The target is a bacterial DUF2188 domain-containing protein.

Target sequence: MNRKVYDIAKGHDGEWKGTLRGASRPSVSAPTKAQALERTVEIAKNASLSQVVIHKENGVIQNERTYGADPRRFPG

Starting nanobody binder, numbered sequentially rather than by an antibody scheme: EVQLQASGGGLVQAGGSLRLSCAASRSISSFLYMGWYRQAPGKQRELVASINSYGGTYYPDSVKGRFAISRDNAENTVYLQMNSLKPEDTAVYYCNTRTFGGRNFWGQGTQVTVSS

This is the structural model for those sequences.
Amino acid sequence: MNRKVYDIAKGHDGEWKGTLRGASRPSVSAPTKAQALERTVEIAKNASLSQVVIHKENGVIQNERTYGADPRRFPG
Amino acid sequence: EVQLQASGGGLVQAGGSLRLSCAASRSISSFLYMGWYRQAPGKQRELVASINSYGGTYYPDSVKGRFAISRDNAENTVYLQMNSLKPEDTAVYYCNTRTFGGRNFWGQGTQVTVSS
Repeated sequence: MNRKVYDIAKGHDGEWKGTLRGASRPSVSAPTKAQALERTVEIAKNASLSQVVIHKENGVIQNERTYGADPRRFPG
Repeated sequence: EVQLQASGGGLVQAGGSLRLSCAASRSISSFLYMGWYRQAPGKQRELVASINSYGGTYYPDSVKGRFAISRDNAENTVYLQMNSLKPEDTAVYYCNTRTFGGRNFWGQGTQVTVSS
């Protein structure tokens, strides 16, 4: 499956970014994590299969959200 | 497989500076995060700086304003500039990376000793 993966993470300018993995520029830039997440989720919902990975400021992954079909829902 | 080589440690007087380097065996553009941790005798390993692939940095309060992490993609190296060093900064410093695939790799430590 061709999954689009977005990272919600802090950028060099201190703003929160929603960035498609592999892209050279973010899809979303916002002053807060919540705003970046909200706008990124709207974009991710338009893909046939997507994942939004939400990072803590210190680099530890906070949680994940999956939209569309998720092969991990079917163990085995 | 990722190999990390930490270097630049040594003995320095309080108030002095050191620059640590962490050279990677592959392009650091494939890393989601690179970080520096330290561990002093009898203490737990603690994160002292991190930088993500998007340029965001983090420092705990104990080093904020004194330490600076940076990346050099051309040299596949991450640096830790340590200024205004204190005896309590004495520790073995380790670099670490997490790839986009979620795997973690650790380098060997480099000793930093700050004399009063």

All structures and binding effects here are model predictions, so experiments might show something different.

What happens when binder tyrosine 33 goes to tryptophan, glycine 55 to valine and tyrosine 58 to aspartate? In CDR1, Tyr33 hydrogen-bonds to target His55 and rests against it and Gly59. In CDR2, Gly55 grazes target Gly11 and His12, while Tyr58 lies against target Glu57 and Asn58.

The candidate ranks worse than the starting design, which remains the reference, the best design so far. No reliable binding pose emerges. Added bulk or a negative charge near target Glu57 could be responsible.

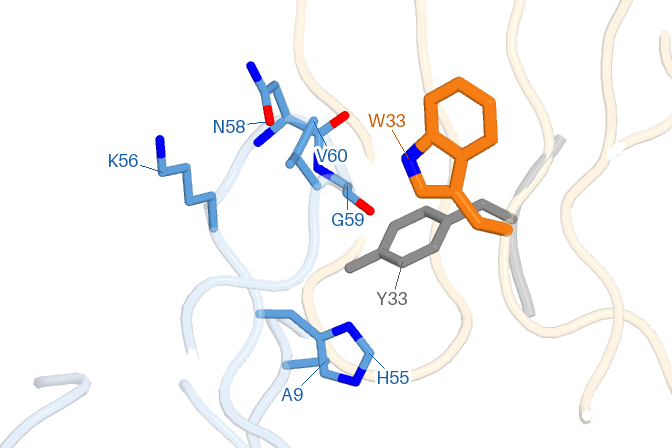
Tyrosine 33 to tryptophan is overlaid on the reference pose near target His55 and Gly59, with the old side chain gray, the new orange and the target blue. The close-ups each come from a single predicted structure, whose polar contacts are dashed; only those that persist from model to model count as bonds in the text.

Binder Arg98, in CDR3, leans on target Ile61. How does arginine 98 to leucine fare?

It ranks lower, and its placement is uncertain. Although leucine seems a natural partner for isoleucine, this position may need length or a positive charge.

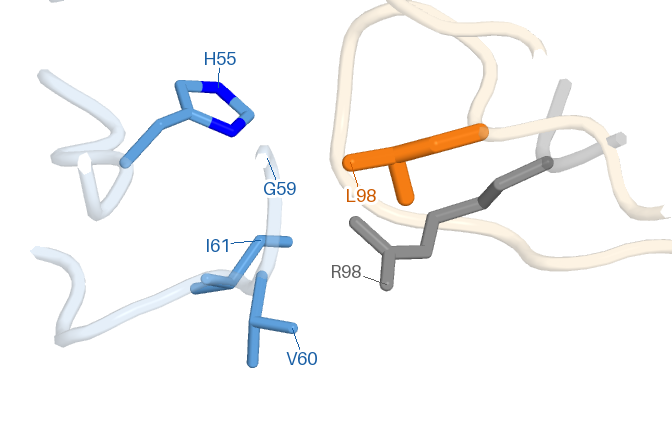
Arginine 98 to leucine is shown near target Val60 and Ile61.

What follows from binder tyrosine 54 to valine, glycine 56 to asparagine and phenylalanine 100 to glutamate? Tyr54 hydrogen-bonds to target Asp7, covers it along with Ala9 and Thr19, and shares a backbone hydrogen bond with target His12. Gly56 bonds backbone to backbone with target Lys10. Phe100 rests on target Arg21 and makes a backbone hydrogen bond to it.

The trio comes out behind in the prediction, without a settled pose. Losing two aromatic surfaces is a plausible cause, though the effects cannot be separated.

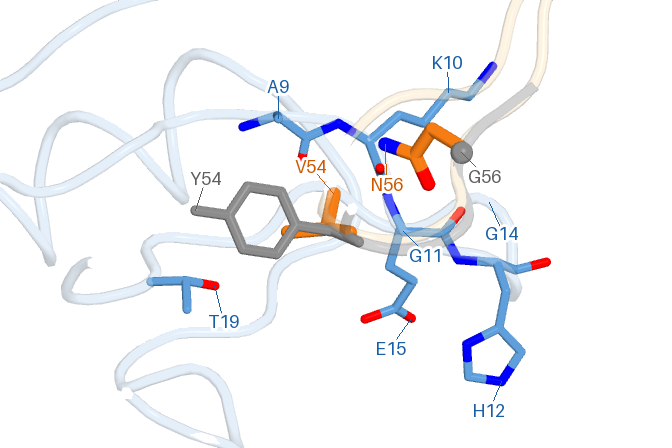
Tyrosine 54 to valine and glycine 56 to asparagine are overlaid on the reference pose near target Lys10, His12 and Thr19.

Does binder glycine 101 to serine matter, at a CDR3 position with no lasting target contact?

The ranking is essentially unchanged, and the reference keeps glycine. Serine finds no steady partner either, which probably explains the indifference.

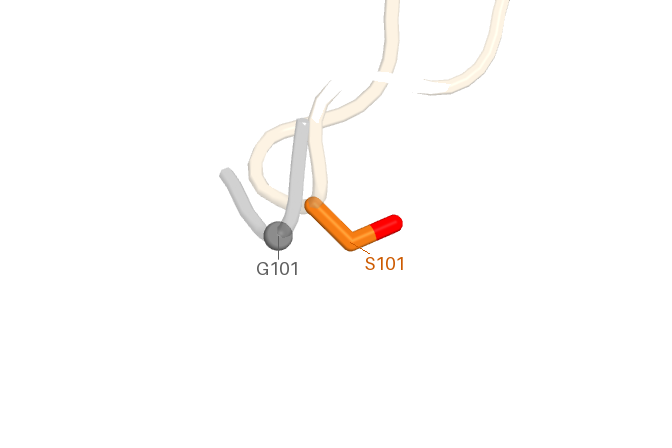
Glycine 101 to serine is shown, with no target residue close enough to draw.

What about binder glycine 56 to tryptophan, where the backbone hydrogen-bonds to that of target Lys10?

This mutation is predicted to destabilize the complex, and no dependable pose is found. A large ring may crowd the backbone pairing, or the loop may need glycine's flexibility.

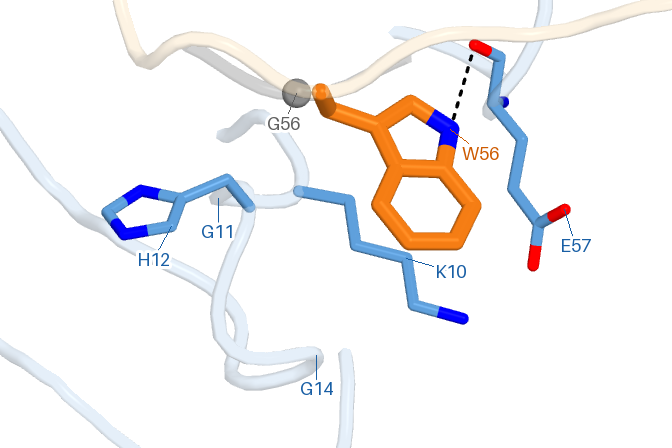
Glycine 56 to tryptophan is shown near target Lys10, Gly11 and His12.

How do binder leucine 32 to methionine, serine 53 to alanine and glycine 55 to serine fare together? Leu32 sits against target His55, Ser53 has no steady partner, and Gly55 only brushes target Gly11 and His12.

The candidate ranks higher and becomes the reference. Met32 keeps the contact with target His55, Ala53 stays unengaged, and Ser55 now rests against target His12. That fuller contact may help, but no single mutation can take the credit.

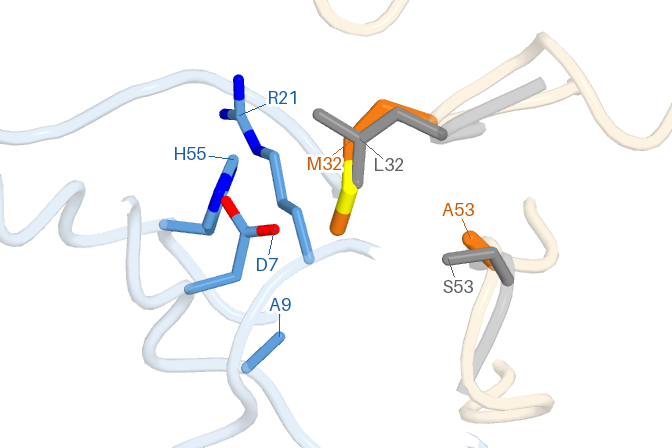
Leucine 32 to methionine and serine 53 to alanine are shown near target Asp7, Arg21 and His55.

Binder Tyr33 now lies against target His55 and Gly59 and hydrogen-bonds to the backbone of target Lys56. What does tyrosine 33 to glycine do?

It is expected to enhance affinity, and it joins the reference. Gly33 merely skims target Gly59 and Val60, and binder Phe100 loses its backbone bond to target Arg21, but binder Arg98 gains contact with target Val60. Removing the ring may let the surfaces settle together differently.

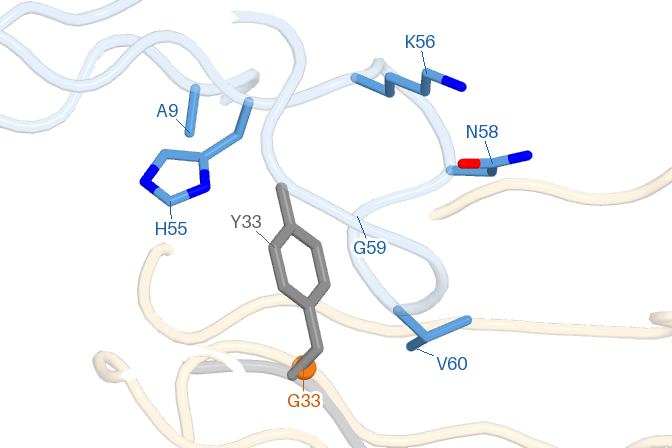
Tyrosine 33 to glycine is shown near target His55, Gly59 and Val60.

What is the effect of binder phenylalanine 100 to tyrosine, which adds a hydroxyl to a ring now touching target Asp7 and Arg21?

The candidate ranks far worse. Tyr100 retains only target Arg21. Binder Met32 gains target Ile61, but binder Arg98 loses its packing against target Val60 and Ile61. Accommodating the hydroxyl may displace CDR3.

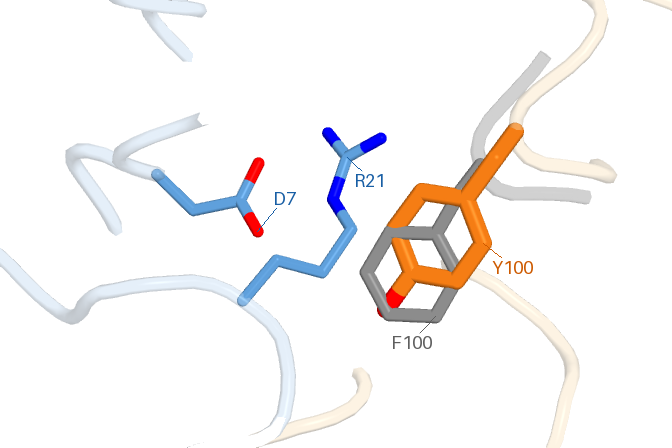
Phenylalanine 100 to tyrosine is shown near target Asp7 and Arg21.

What comes of binder serine 50 to glutamate, asparagine 52 to lysine and serine 55 to threonine? Ser50 hydrogen-bonds to the backbone of target Asn58 and touches target Val60. Asn52 bonds to the backbone of target Lys10, and Ser55 meets target His12.

These mutations are predicted to destabilize the complex greatly, leaving no clear pose. Long, charged side chains probably cannot reproduce the close bonds that short polar ones make to the target backbone.

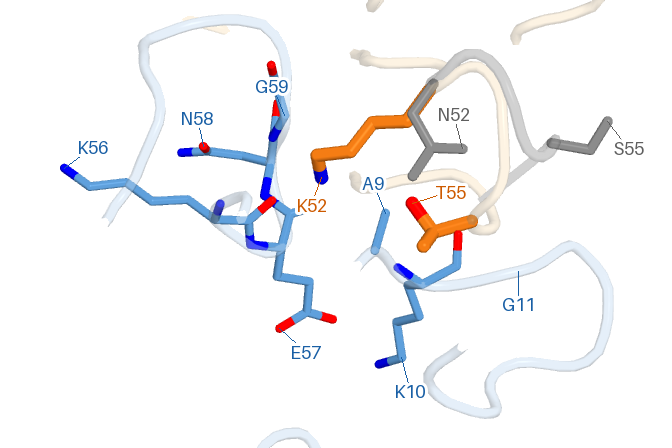
Serine 55 to threonine and asparagine 52 to lysine are overlaid on the reference pose near target Lys10 and Asn58.

And binder asparagine 52 to lysine paired with phenylalanine 100 to leucine? Asn52 bonds to the target's Lys10 backbone, while Phe100 covers target Asp7 and Arg21.

The pair ranks far lower and cannot be placed reliably. The loss of the amide, the flat ring or both could be to blame.

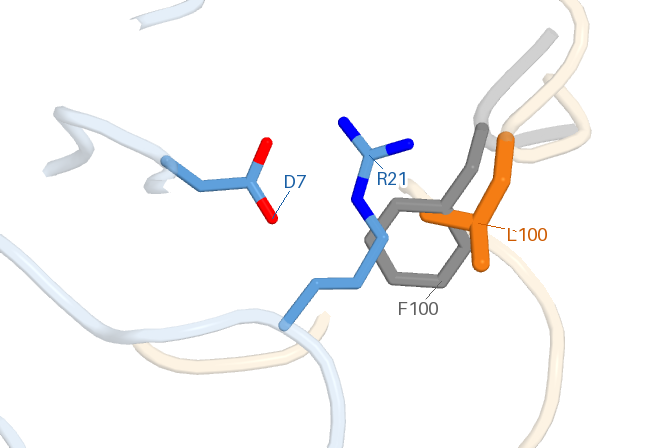
Phenylalanine 100 to leucine is overlaid on the reference pose near target Asp7 and Arg21.

Binder Tyr54 engages target Asp7, Ala9, Thr19 and the His12 backbone, and binder Ser55 also touches target His12. How do tyrosine 54 to lysine and serine 55 to threonine fare?

They come out far behind in the prediction, with no trustworthy pose. Lysine could in principle pair with target Asp7, but probably cannot replace the ring's broad surface. Threonine's share is unknown.

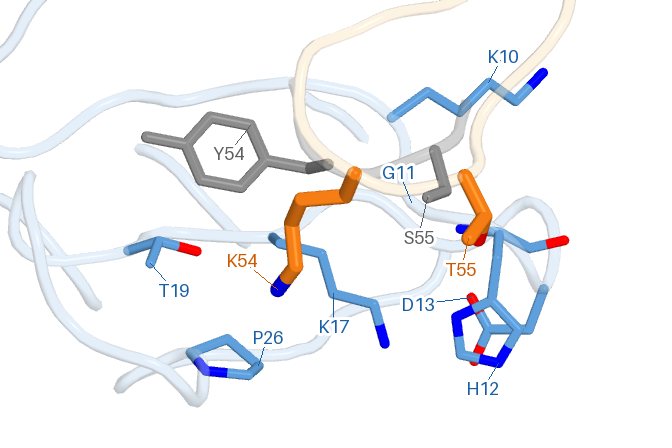
Tyrosine 54 to lysine and serine 55 to threonine are overlaid on the reference pose near target His12 and Thr19.

What does binder arginine 98 to leucine do in the present reference, where Arg98 lies along target Val60, Ile61 and Gln62 and hydrogen-bonds to the Ile61 backbone?

It is expected to reduce affinity sharply, and the pose is unresolved. Leucine is shorter and its side chain cannot donate a hydrogen bond, which may cost more now that arginine is more engaged.

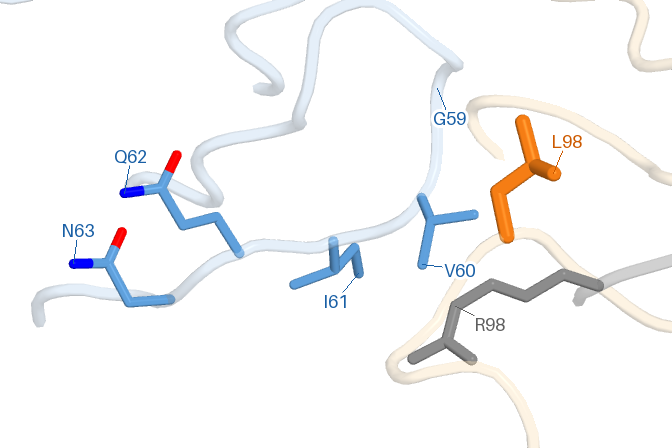
Arginine 98 to leucine is shown near target Val60, Ile61 and Gln62.

Binder Tyr58 rests on target Glu57 and Asn58. What results from tyrosine 58 to glutamine?

The candidate ranks much lower and lacks a convincing pose. A flexible amide seems a poor substitute for a broad ring, consistent with the earlier candidate carrying aspartate here.

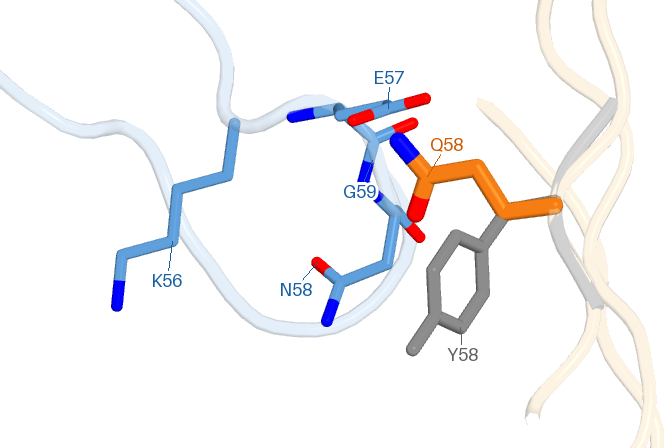
Tyrosine 58 to glutamine is overlaid on the reference pose near target Glu57 and Asn58.

How does the binder respond to glycine 33 to leucine with arginine 98 to lysine? Gly33 hardly reaches target Gly59 and Val60, while Arg98 spans target Val60 to Gln62 and bonds to the Ile61 backbone.

This candidate ranks far better and becomes the reference. Leu33 nestles against target Gly59 and Val60, Lys98 keeps only target Val60, and binder Met32 gains target Ile61. Leucine plausibly adds nonpolar contact without aromatic bulk, although neither mutation is tested alone.

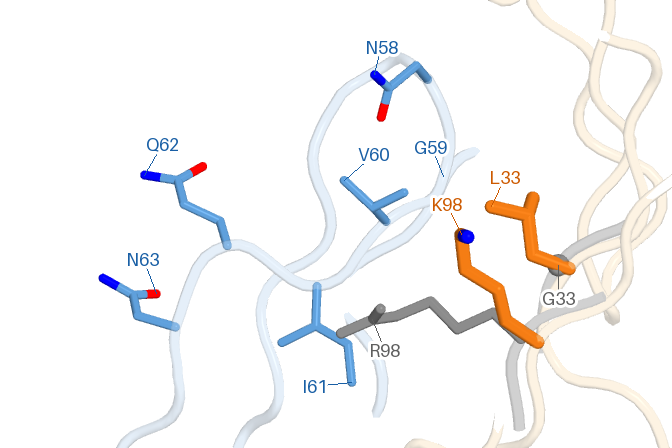
Arginine 98 to lysine and glycine 33 to leucine are shown near target Gly59, Val60 and Ile61.

What does binder tyrosine 54 to lysine do on its own? Tyr54 still hydrogen-bonds to target Asp7, covers it, Ala9 and Thr19, and pairs with the target's His12 backbone.

The mutation is predicted to destabilize the complex severely, and no firm pose emerges. A positive charge apparently cannot make up for the ring and its hydroxyl.

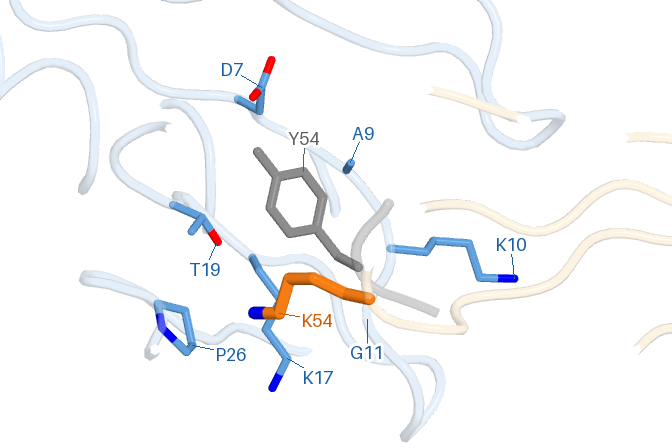
Tyrosine 54 to lysine is overlaid on the reference pose near target Asp7, Ala9 and Thr19.

Starting from those same contacts, how does binder tyrosine 54 to alanine compare with the reference?

It ranks far worse. Ala54 keeps the backbone bond to target His12 but loses target Asp7, Ala9 and Thr19, and binder Ser55 slips off target His12. This suggests that the tyrosine side chain itself matters, beyond the backbone pairing.

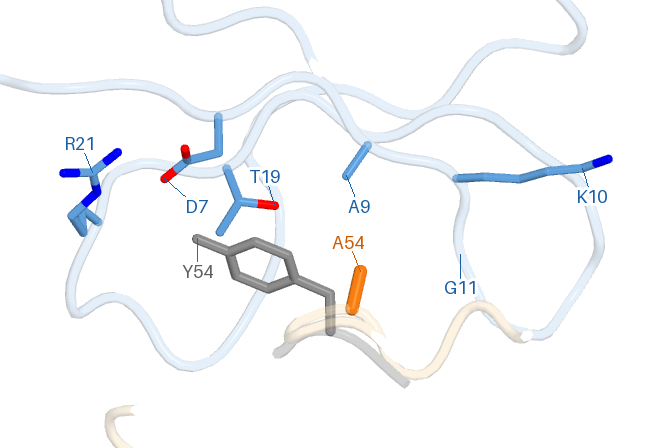
Tyrosine 54 to alanine is shown near target Asp7, Ala9 and Thr19.

Binder Phe100 rests against target Arg21 in the reference. What happens with phenylalanine 100 to glycine?

The candidate comes out behind in the prediction and is not kept. Gly100 only grazes target Arg21 and Ile61. The ring probably offers a useful face for the arginine, and glycine may also loosen the loop.

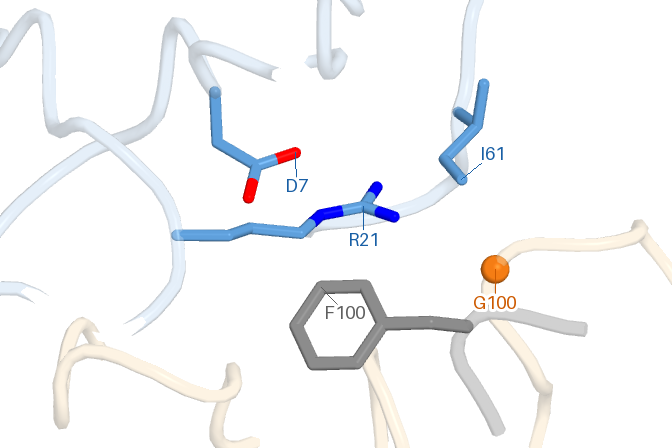
Phenylalanine 100 to glycine is shown near target Asp7, Arg21 and Ile61.

The best design overall carries Met32, Leu33, Ala53, Ser55 and Lys98. It ranks far higher than the start, and its interface is predicted with confidence.

Final sequence: EVQLQASGGGLVQAGGSLRLSCAASRSISSFMLMGWYRQAPGKQRELVASINAYSGTYYPDSVKGRFAISRDNAENTVYLQMNSLKPEDTAVYYCNTKTFGGRNFWGQGTQVTVSS

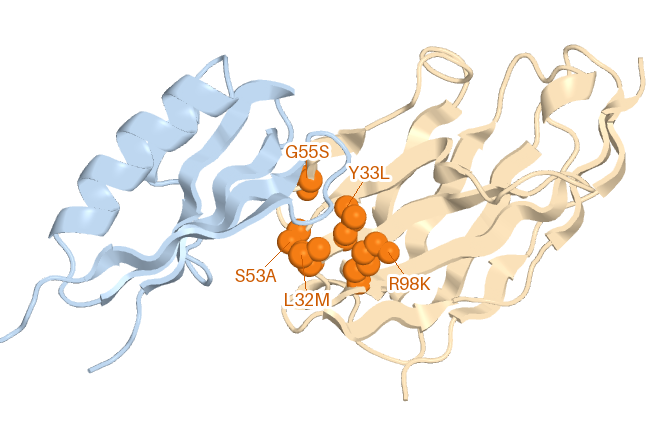
The final complex is shown with the target pale blue, the binder pale orange and the side chains that differ from the start as orange spheres.

What, then, does this target want from a binder? The predictions favor aromatic side chains at three binder positions: Tyr54 over target Asp7, Ala9 and Thr19, Tyr58 against target Glu57 and Asn58, and Phe100 on target Arg21. They also favor keeping CDR2's small residues, with Ser50 and Asn52 hydrogen-bonding to the target backbone, Ser55 against target His12, and glycine at 56. The evidence for positions 50, 52 and 55 comes only from combined mutations.

Along target Gly59 to Ile61, the favored binder combination is nonpolar Met32 and Leu33 with a long, positive Lys98. The predictions argue against removing any of the three rings, adding a hydroxyl at binder position 100, or placing leucine at 98 or tryptophan at 56. More tentatively, they disfavor aromatic bulk at 33 and long, charged side chains at 50 and 52.